Fitting a nanobody to a ferredoxin subunit from Christiangramia

The surface this nanobody covers is mostly loop: a long, glycine-rich stretch dotted with glutamates, a neighbouring run of asparagines, and a few hydrophobic side chains. It belongs to the nitrite reductase/ring-hydroxylating ferredoxin subunit of Christiangramia. All structures and binding effects described here are computed, not measured.

Target sequence: MNYGISLNKCKKFNLLEQLYYFRLNTIYMKKLLSLLTVYVLLTACSGSDDSFNNNPNLADLNFRFQVNLSLPEYNNLQFPGNAYATYNYGVKGVVIYNINNDQYVAFELSDPNHPPRSCSAMTLNGVIATCNCDDNSYNVITGQLSEGEGEYGMKPYRVEKSGNMLQVFN

Starting nanobody: EVQLVESGGGVVQPGGSLRLSCAASGFTISDYNMAWYRQAAGIERELIASILSSGRTYYVDSVKGRFTISRDNSENTMYLQMNSLRAEDTGLYYCARQDMEHWGKMYWGQGTLVTVSS

Backbone model:
């Protein structure tokens, strides 16, 4: 994602015009300076398509871990239709779902629709992940909002299978 | 610009059928996970059916066997065939796109109203 003030419509800053007209009193100037600071931030140009898709509620953590499907802890992941949750990786955890033994999906367990809190590590029941902070719930088969409101579904992670090993990563 | 436009809602008697359409523009419908949601009065919006980019489908239990989600890639349109409609199926039906490569962002249509009444 481009973070800078790439050159989407760059606005002339209204700061100079405002300062030109304000020479009267200190209280008025302080309020105007506060407004000008907000205005300058709002008028910075940006044209990145990726900025619409960023989720400000979730850190973009770099992680990779392995799941050995032969181990007893992960035994249920050998069967299609099952999900497994771990809270050791990602922002608040990772859920993995077995589609058909060849394909797996993985998602972040932090509720994507508000800032992370201790209650926002979602609890898995079957294939429904539920936020403990509010009424939001998500289908871990698709990552889609199951019940509730929000601009985002679950953040997807990558899964690659080699033999009995899954590589799960961001 | 991503746009989703639902149509096909209306008034129908219990046991009747309706077919909803979701015309998509600004993207190729088969590249994304798509879904139908419904919202009855006083209830939160709920997922009812999904069609993944792979073509796999998912349904909630209350609509399995009665509703069918599908898409026509040549028309860039998703459908929901609703059969054996019941009064509890009354509500606003939304189509949705989920962008799995961009943090799971949801895009919503405006909804089409389905009323099941005698």
């Amino acid at each position: 994602m481009n973070y800078g003030i790439s050159l989407n419509k760059c606005k002339k800053f209204n700061l100079l015009e405002q300062l030109y007209y304000f020479r009267l009193n200190t209280i008025y100037m302080k309020k105007l300076l506060s407004l000008l600071t907000v205005y300058v931030l709002l008028t910075a140009c940006s044209g990145s398509d990726d900025s619409f898709n960023n989720n400000p509620n979730l850190a973009d953590l770099n992680f990779r871990f392995q799941v050995n499907l032969s181990l007893p802890e992960y035994n249920n992941l050998q069967f299609p239709g099952n999900a497994y949750a771990t809270y050791n990786y990602g922002v608040k955890g990772v859920v993995i779902y077995n589609i058909n033994n060849d394909q797996y999906v993985a998602f972040e367990l932090s509720d994507p629709n508000h800032p992370p809190r201790s209650c926002s590590a979602m609890t898995l029941n079957g294939v429904i992940a539920t936020c403990n902070c509010d009424d939001n719930s998500y289908n871990v088969i698709t990552g889609q909002l199951s019940e509730g409101e929000g601009e985002y579904g679950m953040k997807p992670y990558r899964v690659e299978k080699s033999g009995n090993m899954l590589q799960v990563f961001n | 610009e991503v746009q989703l436009v639902e149509s096909g809602g209306g008034v129908v008697q219990p046991g009747g059928s309706l077919r909803l359409s979701c015309a998509a523009s600004g993207f190729t419908i088969s590249d994304y996970n798509m879904a139908w949601y419904r919202q009855a009065a006083g209830i939160e919006r709920e997922l009812i059916a999904s069609i993944l980019s792979s073509g796999r489908t998912y349904y909630v239990d209350s609509v399995k066997g009665r509703f069918t989600i599908s898409r026509d890639n040549s028309e860039n349109t998703m459908y929901l065939q609703m059969n054996s409609l019941r009064a509890e199926d009354t509500g606003l039906y939304y189509c949705a796109r989920q962008d799995m490569e961009h943090w799971g962002k949801m895009y919503w249509g405006q909804g089409t109203l389905v009323t099941v009444s005698s």

Residues are numbered sequentially along each chain, not by an antibody scheme. The nanobody meets the target with both its framework and its binding loops, the CDRs. Each mutant is made from and compared with the current lead, which at first is the starting design.

1. Swapping Leu52 to Tyr in the binder's CDR2 is predicted to weaken binding. The leucine rests against target Thr142, and with tyrosine the complex can no longer be modelled reliably. The ring may be too bulky for this spot.

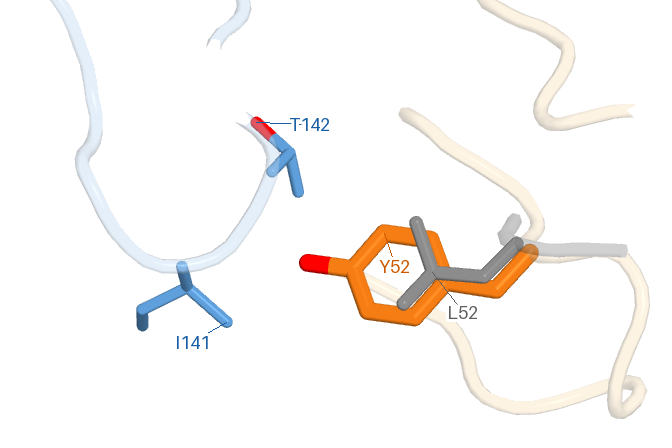
Leu52 to Tyr, with the old side chain gray, the new one orange, and target Ile141 and Thr142 blue. Throughout, dashed lines are the polar contacts of just the one model drawn; the description keeps to bonds found in a majority of the models.

2. In CDR3, changing Gly104 to Phe brings a large predicted loss. The glycine forms a backbone hydrogen bond with target Gly153, while the mutant's placement is uncertain. Such a close approach of two backbones probably leaves no room for a ring.

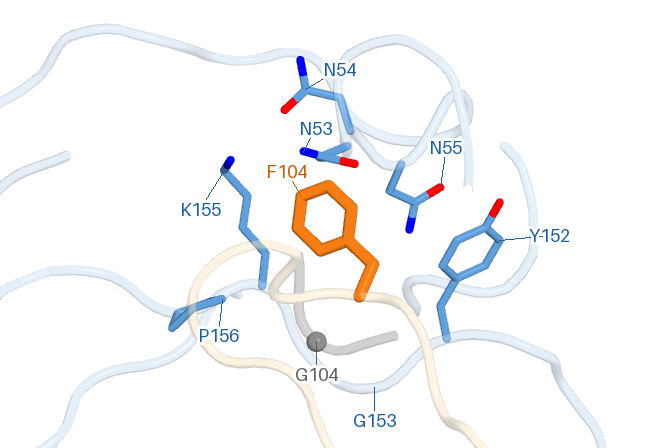
Gly104 to Phe among target residues including Asn54, Tyr152 and Gly153.

3. With Met34 to Val in CDR1, predicted affinity decreases sharply. The methionine only grazes target Gln144, and the mutant has no dependable model, so contacts do not explain the drop. Met34 may instead support the nanobody's own fold.

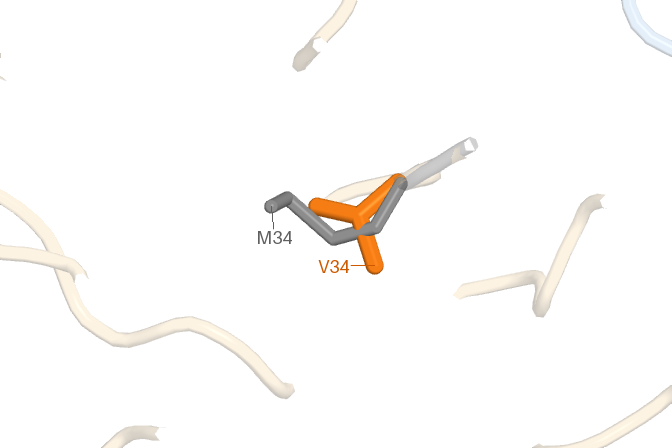
Met34 to Val, with no target residue near enough to draw.

4. Lys105 to Met, in CDR3, makes the modelled interaction much weaker. The lysine lies along target Glu151 and Tyr152 and forms a salt bridge with the glutamate. Methionine is similar in length but neutral, so the missing charge is a likely cause, though the mutant's contacts are unresolved.

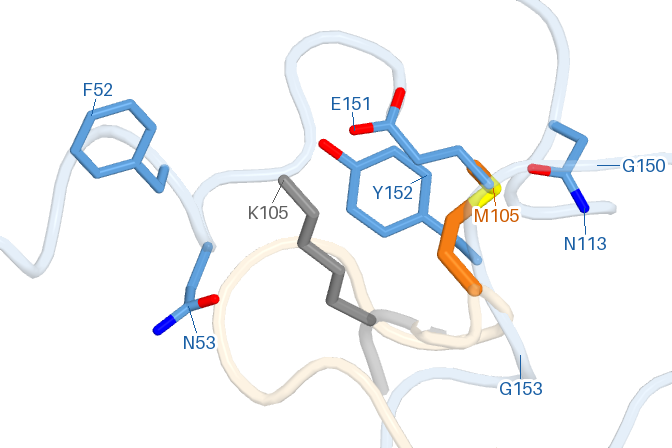
Lys105 to Met, overlaid on the earlier pose near target Glu151 and Tyr152.

5. Combining Met34 to Phe in CDR1 with Met100 to Ile and Trp103 to Tyr in CDR3 is predicted to impair binding severely. In the current lead, Met100 sits against target Phe107 and Pro156, and Trp103 spreads over the asparagine run and its neighbours. No trustworthy complex emerges, and the loss cannot be assigned to one swap.

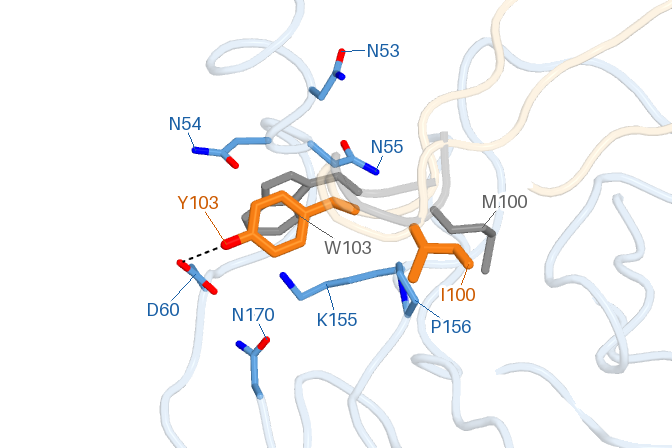
Trp103 to Tyr and Met100 to Ile, near target Asn54, Asp60, Lys155 and Pro156.

6. Changing Trp103 to Gly in CDR3 increases predicted affinity, and this mutant becomes the current lead. The tryptophan hydrogen-bonds to target Asn54 and also touches Asn55, Leu58, Ala59, Asp60 and Lys155, whereas glycine only skims the surface. Lost contacts cannot explain a gain; perhaps glycine lets the loop settle with less strain.

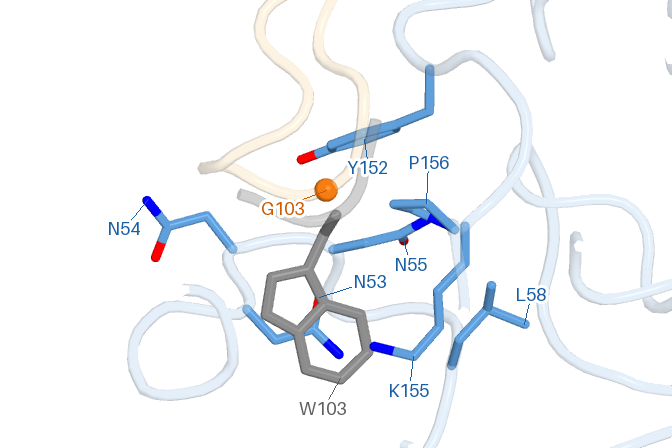
Trp103 to Gly beside target Asn54, Asn55, Leu58 and Lys155.

7. In CDR2, Tyr58 to Gln gives a steep predicted loss. The tyrosine hydrogen-bonds to target Asn139 and lies against it and Ile141. Glutamine can also form hydrogen bonds, yet the mutant finds no convincing position, which suggests that the ring matters.

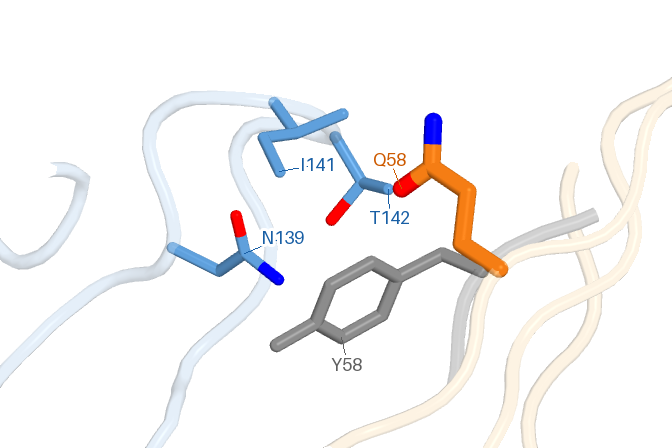
Tyr58 to Gln, overlaid on the earlier pose with target Asn139, Ile141 and Thr142.

8. At the same position, Tyr58 to Arg is predicted to weaken binding greatly. Its new contacts cannot be read with confidence, but a flexible, charged chain is probably a poor replacement for a ring beside the target's hydrophobic Ile141.

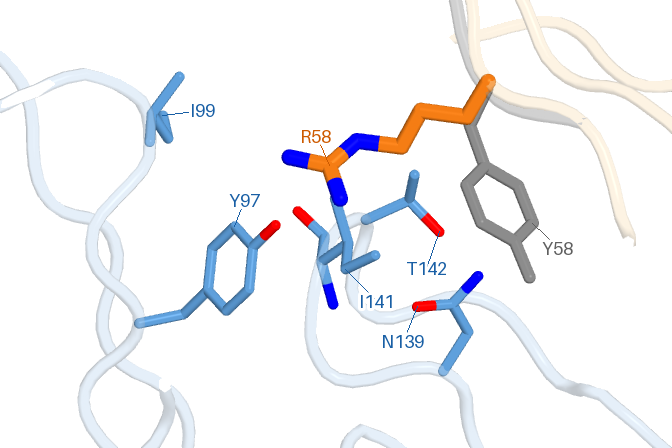
Tyr58 to Arg, overlaid on the earlier pose near target Ile99, Asn139 and Ile141.

9. The modelled interaction gets stronger with His102 to Arg in CDR3, and the swap is kept. Histidine leans on target Asn54, while arginine only brushes Asn54 and Tyr152. Elsewhere, binder Glu44 no longer sits close to target Asp135, which may ease repulsion between their negative charges. The local contacts offer no clear explanation.

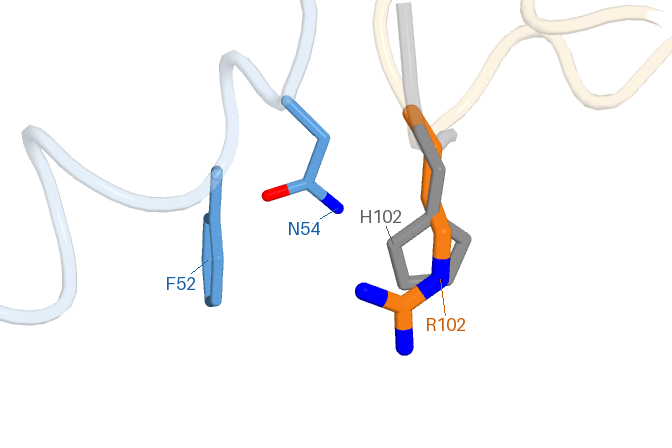
His102 to Arg with target Phe52 and Asn54.

10. Met106 to Gln, also in CDR3, lowers predicted affinity a great deal. The methionine lies across target Glu151, Tyr152 and Gly153, with a backbone hydrogen bond to Glu151. The mutant's arrangement is uncertain, but a polar amide may be costly to bury where a greasy chain fits.

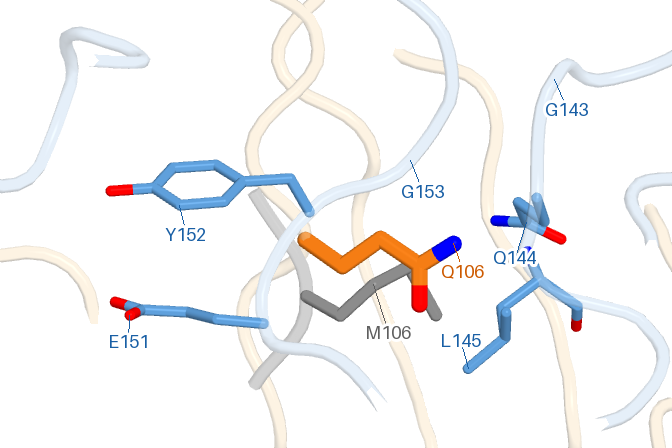
Met106 to Gln near target Leu145, Glu151, Tyr152 and Gly153.

11. Swapping Ala35 to Gln in CDR1 causes a large predicted loss. Alanine makes glancing contact with target Gln144, and the longer side chain yields no reliable complex. It may crowd the interface or the binder's own neighbouring residues.

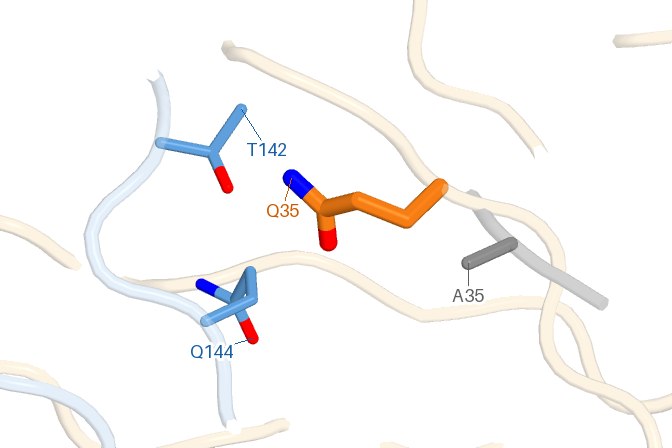
Ala35 to Gln with target Thr142 and Gln144.

12. Gln98 to Phe, in CDR3, is predicted to impair binding. Glutamine touches target Gln144 and hydrogen-bonds to the backbone of Gly143. Phenylalanine gives up that bond but touches both residues and reaches Phe107 and Gly153. Despite the wider contact, a rigid ring may fit this space awkwardly.

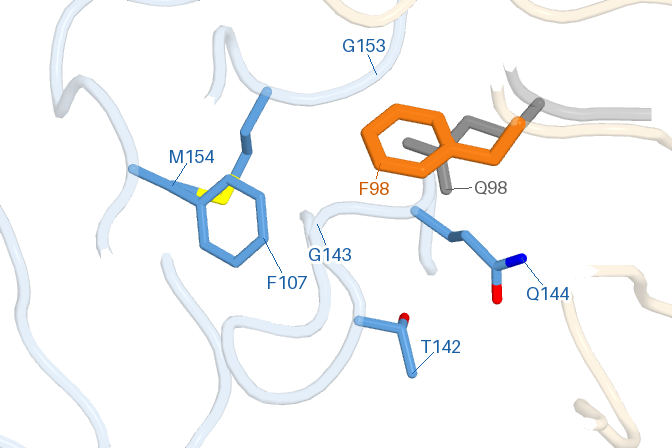
Gln98 to Phe among target Phe107, Gly143, Gln144 and Gly153.

13. With Gln98 to Asn, the modelled interaction gets far weaker. Asparagine keeps the amide but is one carbon shorter, and the binder's placement becomes doubtful. The side chain probably needs length to reach target Gly143 and Gln144.

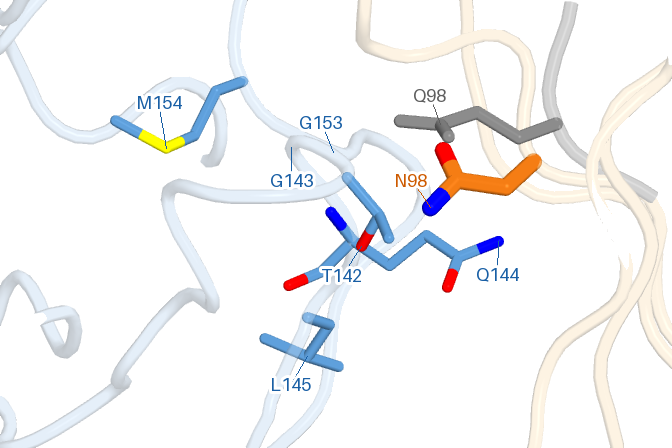
Gln98 to Asn, overlaid on the earlier pose near target Gly143 and Gln144.

14. Asn33 to Glu in CDR1, Leu52 to Gln in CDR2 and Glu101 to Phe in CDR3 together cut predicted affinity sharply. Beforehand, Leu52 contacts target Thr142, Asn33 grazes Thr142 and Gln144, and Glu101 has no consistent partner. The mutant's contacts are unclear, and any of the swaps could be responsible.

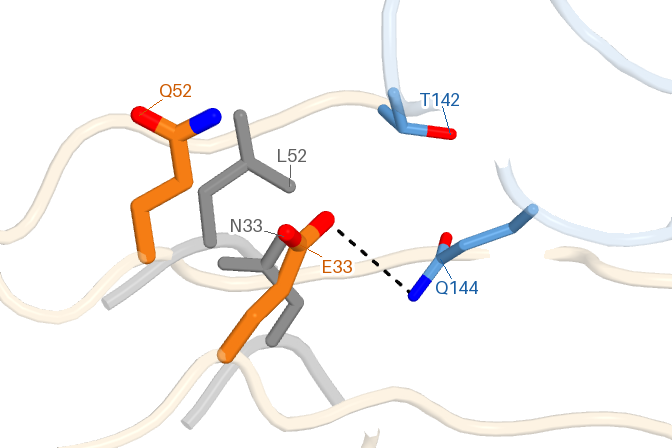
Asn33 to Glu and Leu52 to Gln, with target Thr142 and Gln144.

15. Thr57 to Leu in CDR2 is a predicted gain and joins the current lead. Neither residue keeps a lasting contact with the target, so the interface gives no explanation. An indirect effect on the loop's shape is possible.

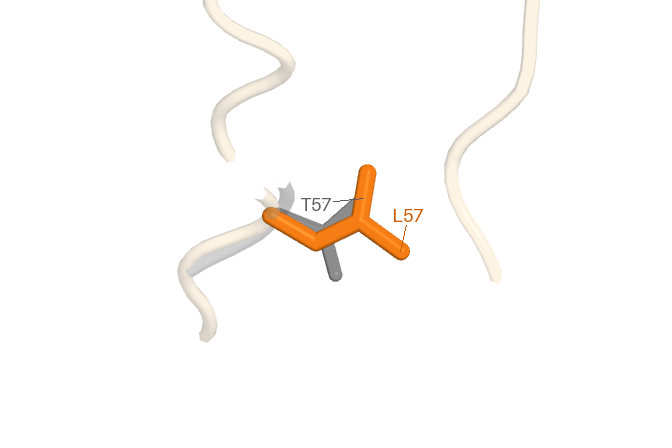
Thr57 to Leu, with no target residue in drawing range.

16. Arg56 to Phe and Tyr58 to Phe in CDR2, with Gln98 to Met in CDR3, are predicted to improve binding, and all three are carried forward. Phe56 keeps arginine's contact with target Ile99 and adds Ile141, a plausible hydrophobic match. Phe58 loses the hydrogen bond to target Asn139 but still covers Asn139, Ile141 and Thr142. Met98 trades its predecessor's hydrogen bond for a fit against target Gly143, Gln144 and Gly153. Elsewhere, binder Asn33 and Ser54 gain hydrogen bonds to the target's Thr142 backbone and Gln103 respectively, binder Trp108 meets target Glu149, and binder Glu46 is no longer near the like-charged target Glu147. No single swap can take the credit.

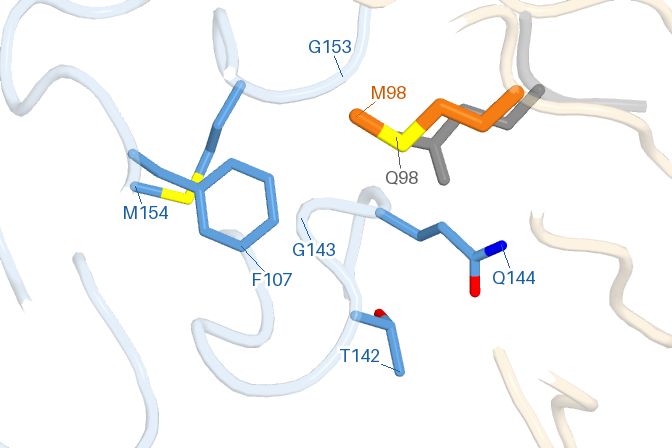
Gln98 to Met among target Phe107, Gly143, Gln144 and Gly153.

17. Asn33 to Ser in CDR1, plus Arg102 to Lys and Lys105 to Tyr in CDR3, decreases predicted affinity. Ser33 loses the hydrogen bond to target Thr142, and residue 102 shifts from target Asn53 to Phe52. Tyr105 touches target Glu151 and Tyr152 but cannot form the salt bridge. Binder Arg45 also loses its salt bridge to target Glu149 and its backbone bond to Gly148, although binder Glu44 gains a bond to that glycine. The lost polar links may explain the result, but the swaps' effects cannot be separated.

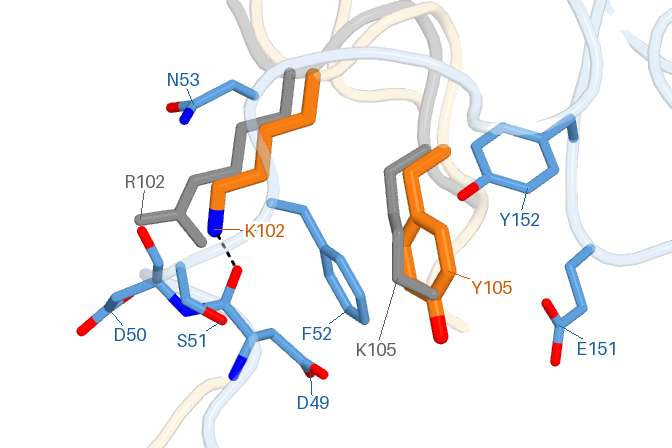
Arg102 to Lys and Lys105 to Tyr near target Phe52, Asn53, Glu151 and Tyr152, with the old binder overlaid on the new pose.

The best design is mutant 16, whose predicted binding is far stronger than that of the start. It carries Arg56 to Phe, Thr57 to Leu, Tyr58 to Phe, Gln98 to Met, His102 to Arg and Trp103 to Gly, and its interface is modelled with confidence.

Final sequence: EVQLVESGGGVVQPGGSLRLSCAASGFTISDYNMAWYRQAAGIERELIASILSSGFLFYVDSVKGRFTISRDNSENTMYLQMNSLRAEDTGLYYCARMDMERGGKMYWGQGTLVTVSS

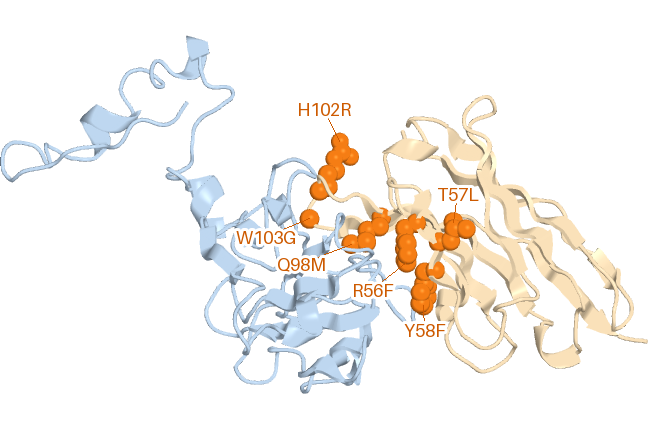
The whole final complex, with the target pale blue, the binder pale orange, and side chains that differ from the start as orange spheres.

So what does this target want? The predictions favor a binder that follows its glycine-rich loop backbone to backbone: binder Leu47, Arg45, Met106 and Gly104 pair with target Ser146, Gly148, Glu151 and Gly153 respectively, while the side chains of binder Asn33, Tyr37 and Trp108 bond to the same stretch of backbone. Positive charges at binder 45 and 105 complement target Glu149 and Glu151.

Around that core, the predictions favor aromatic rings at binder 56 and 58 over target Ile99 and Ile141, leucine at binder 52, a long, flexible side chain at 98, and methionine at 106. The binder also keeps Met100 against target Phe107 and Pro156. Glycine at binder 103, arginine at 102, leucine at 57 and methionine at 34 are preferred despite little or no target contact.

The binder changes to avoid, by these predictions, are bulk at 35 or 104, tyrosine at 52, a flexible polar chain at 58, a short side chain or a ring at 98, loss of the charge at 105, and an amide at 106.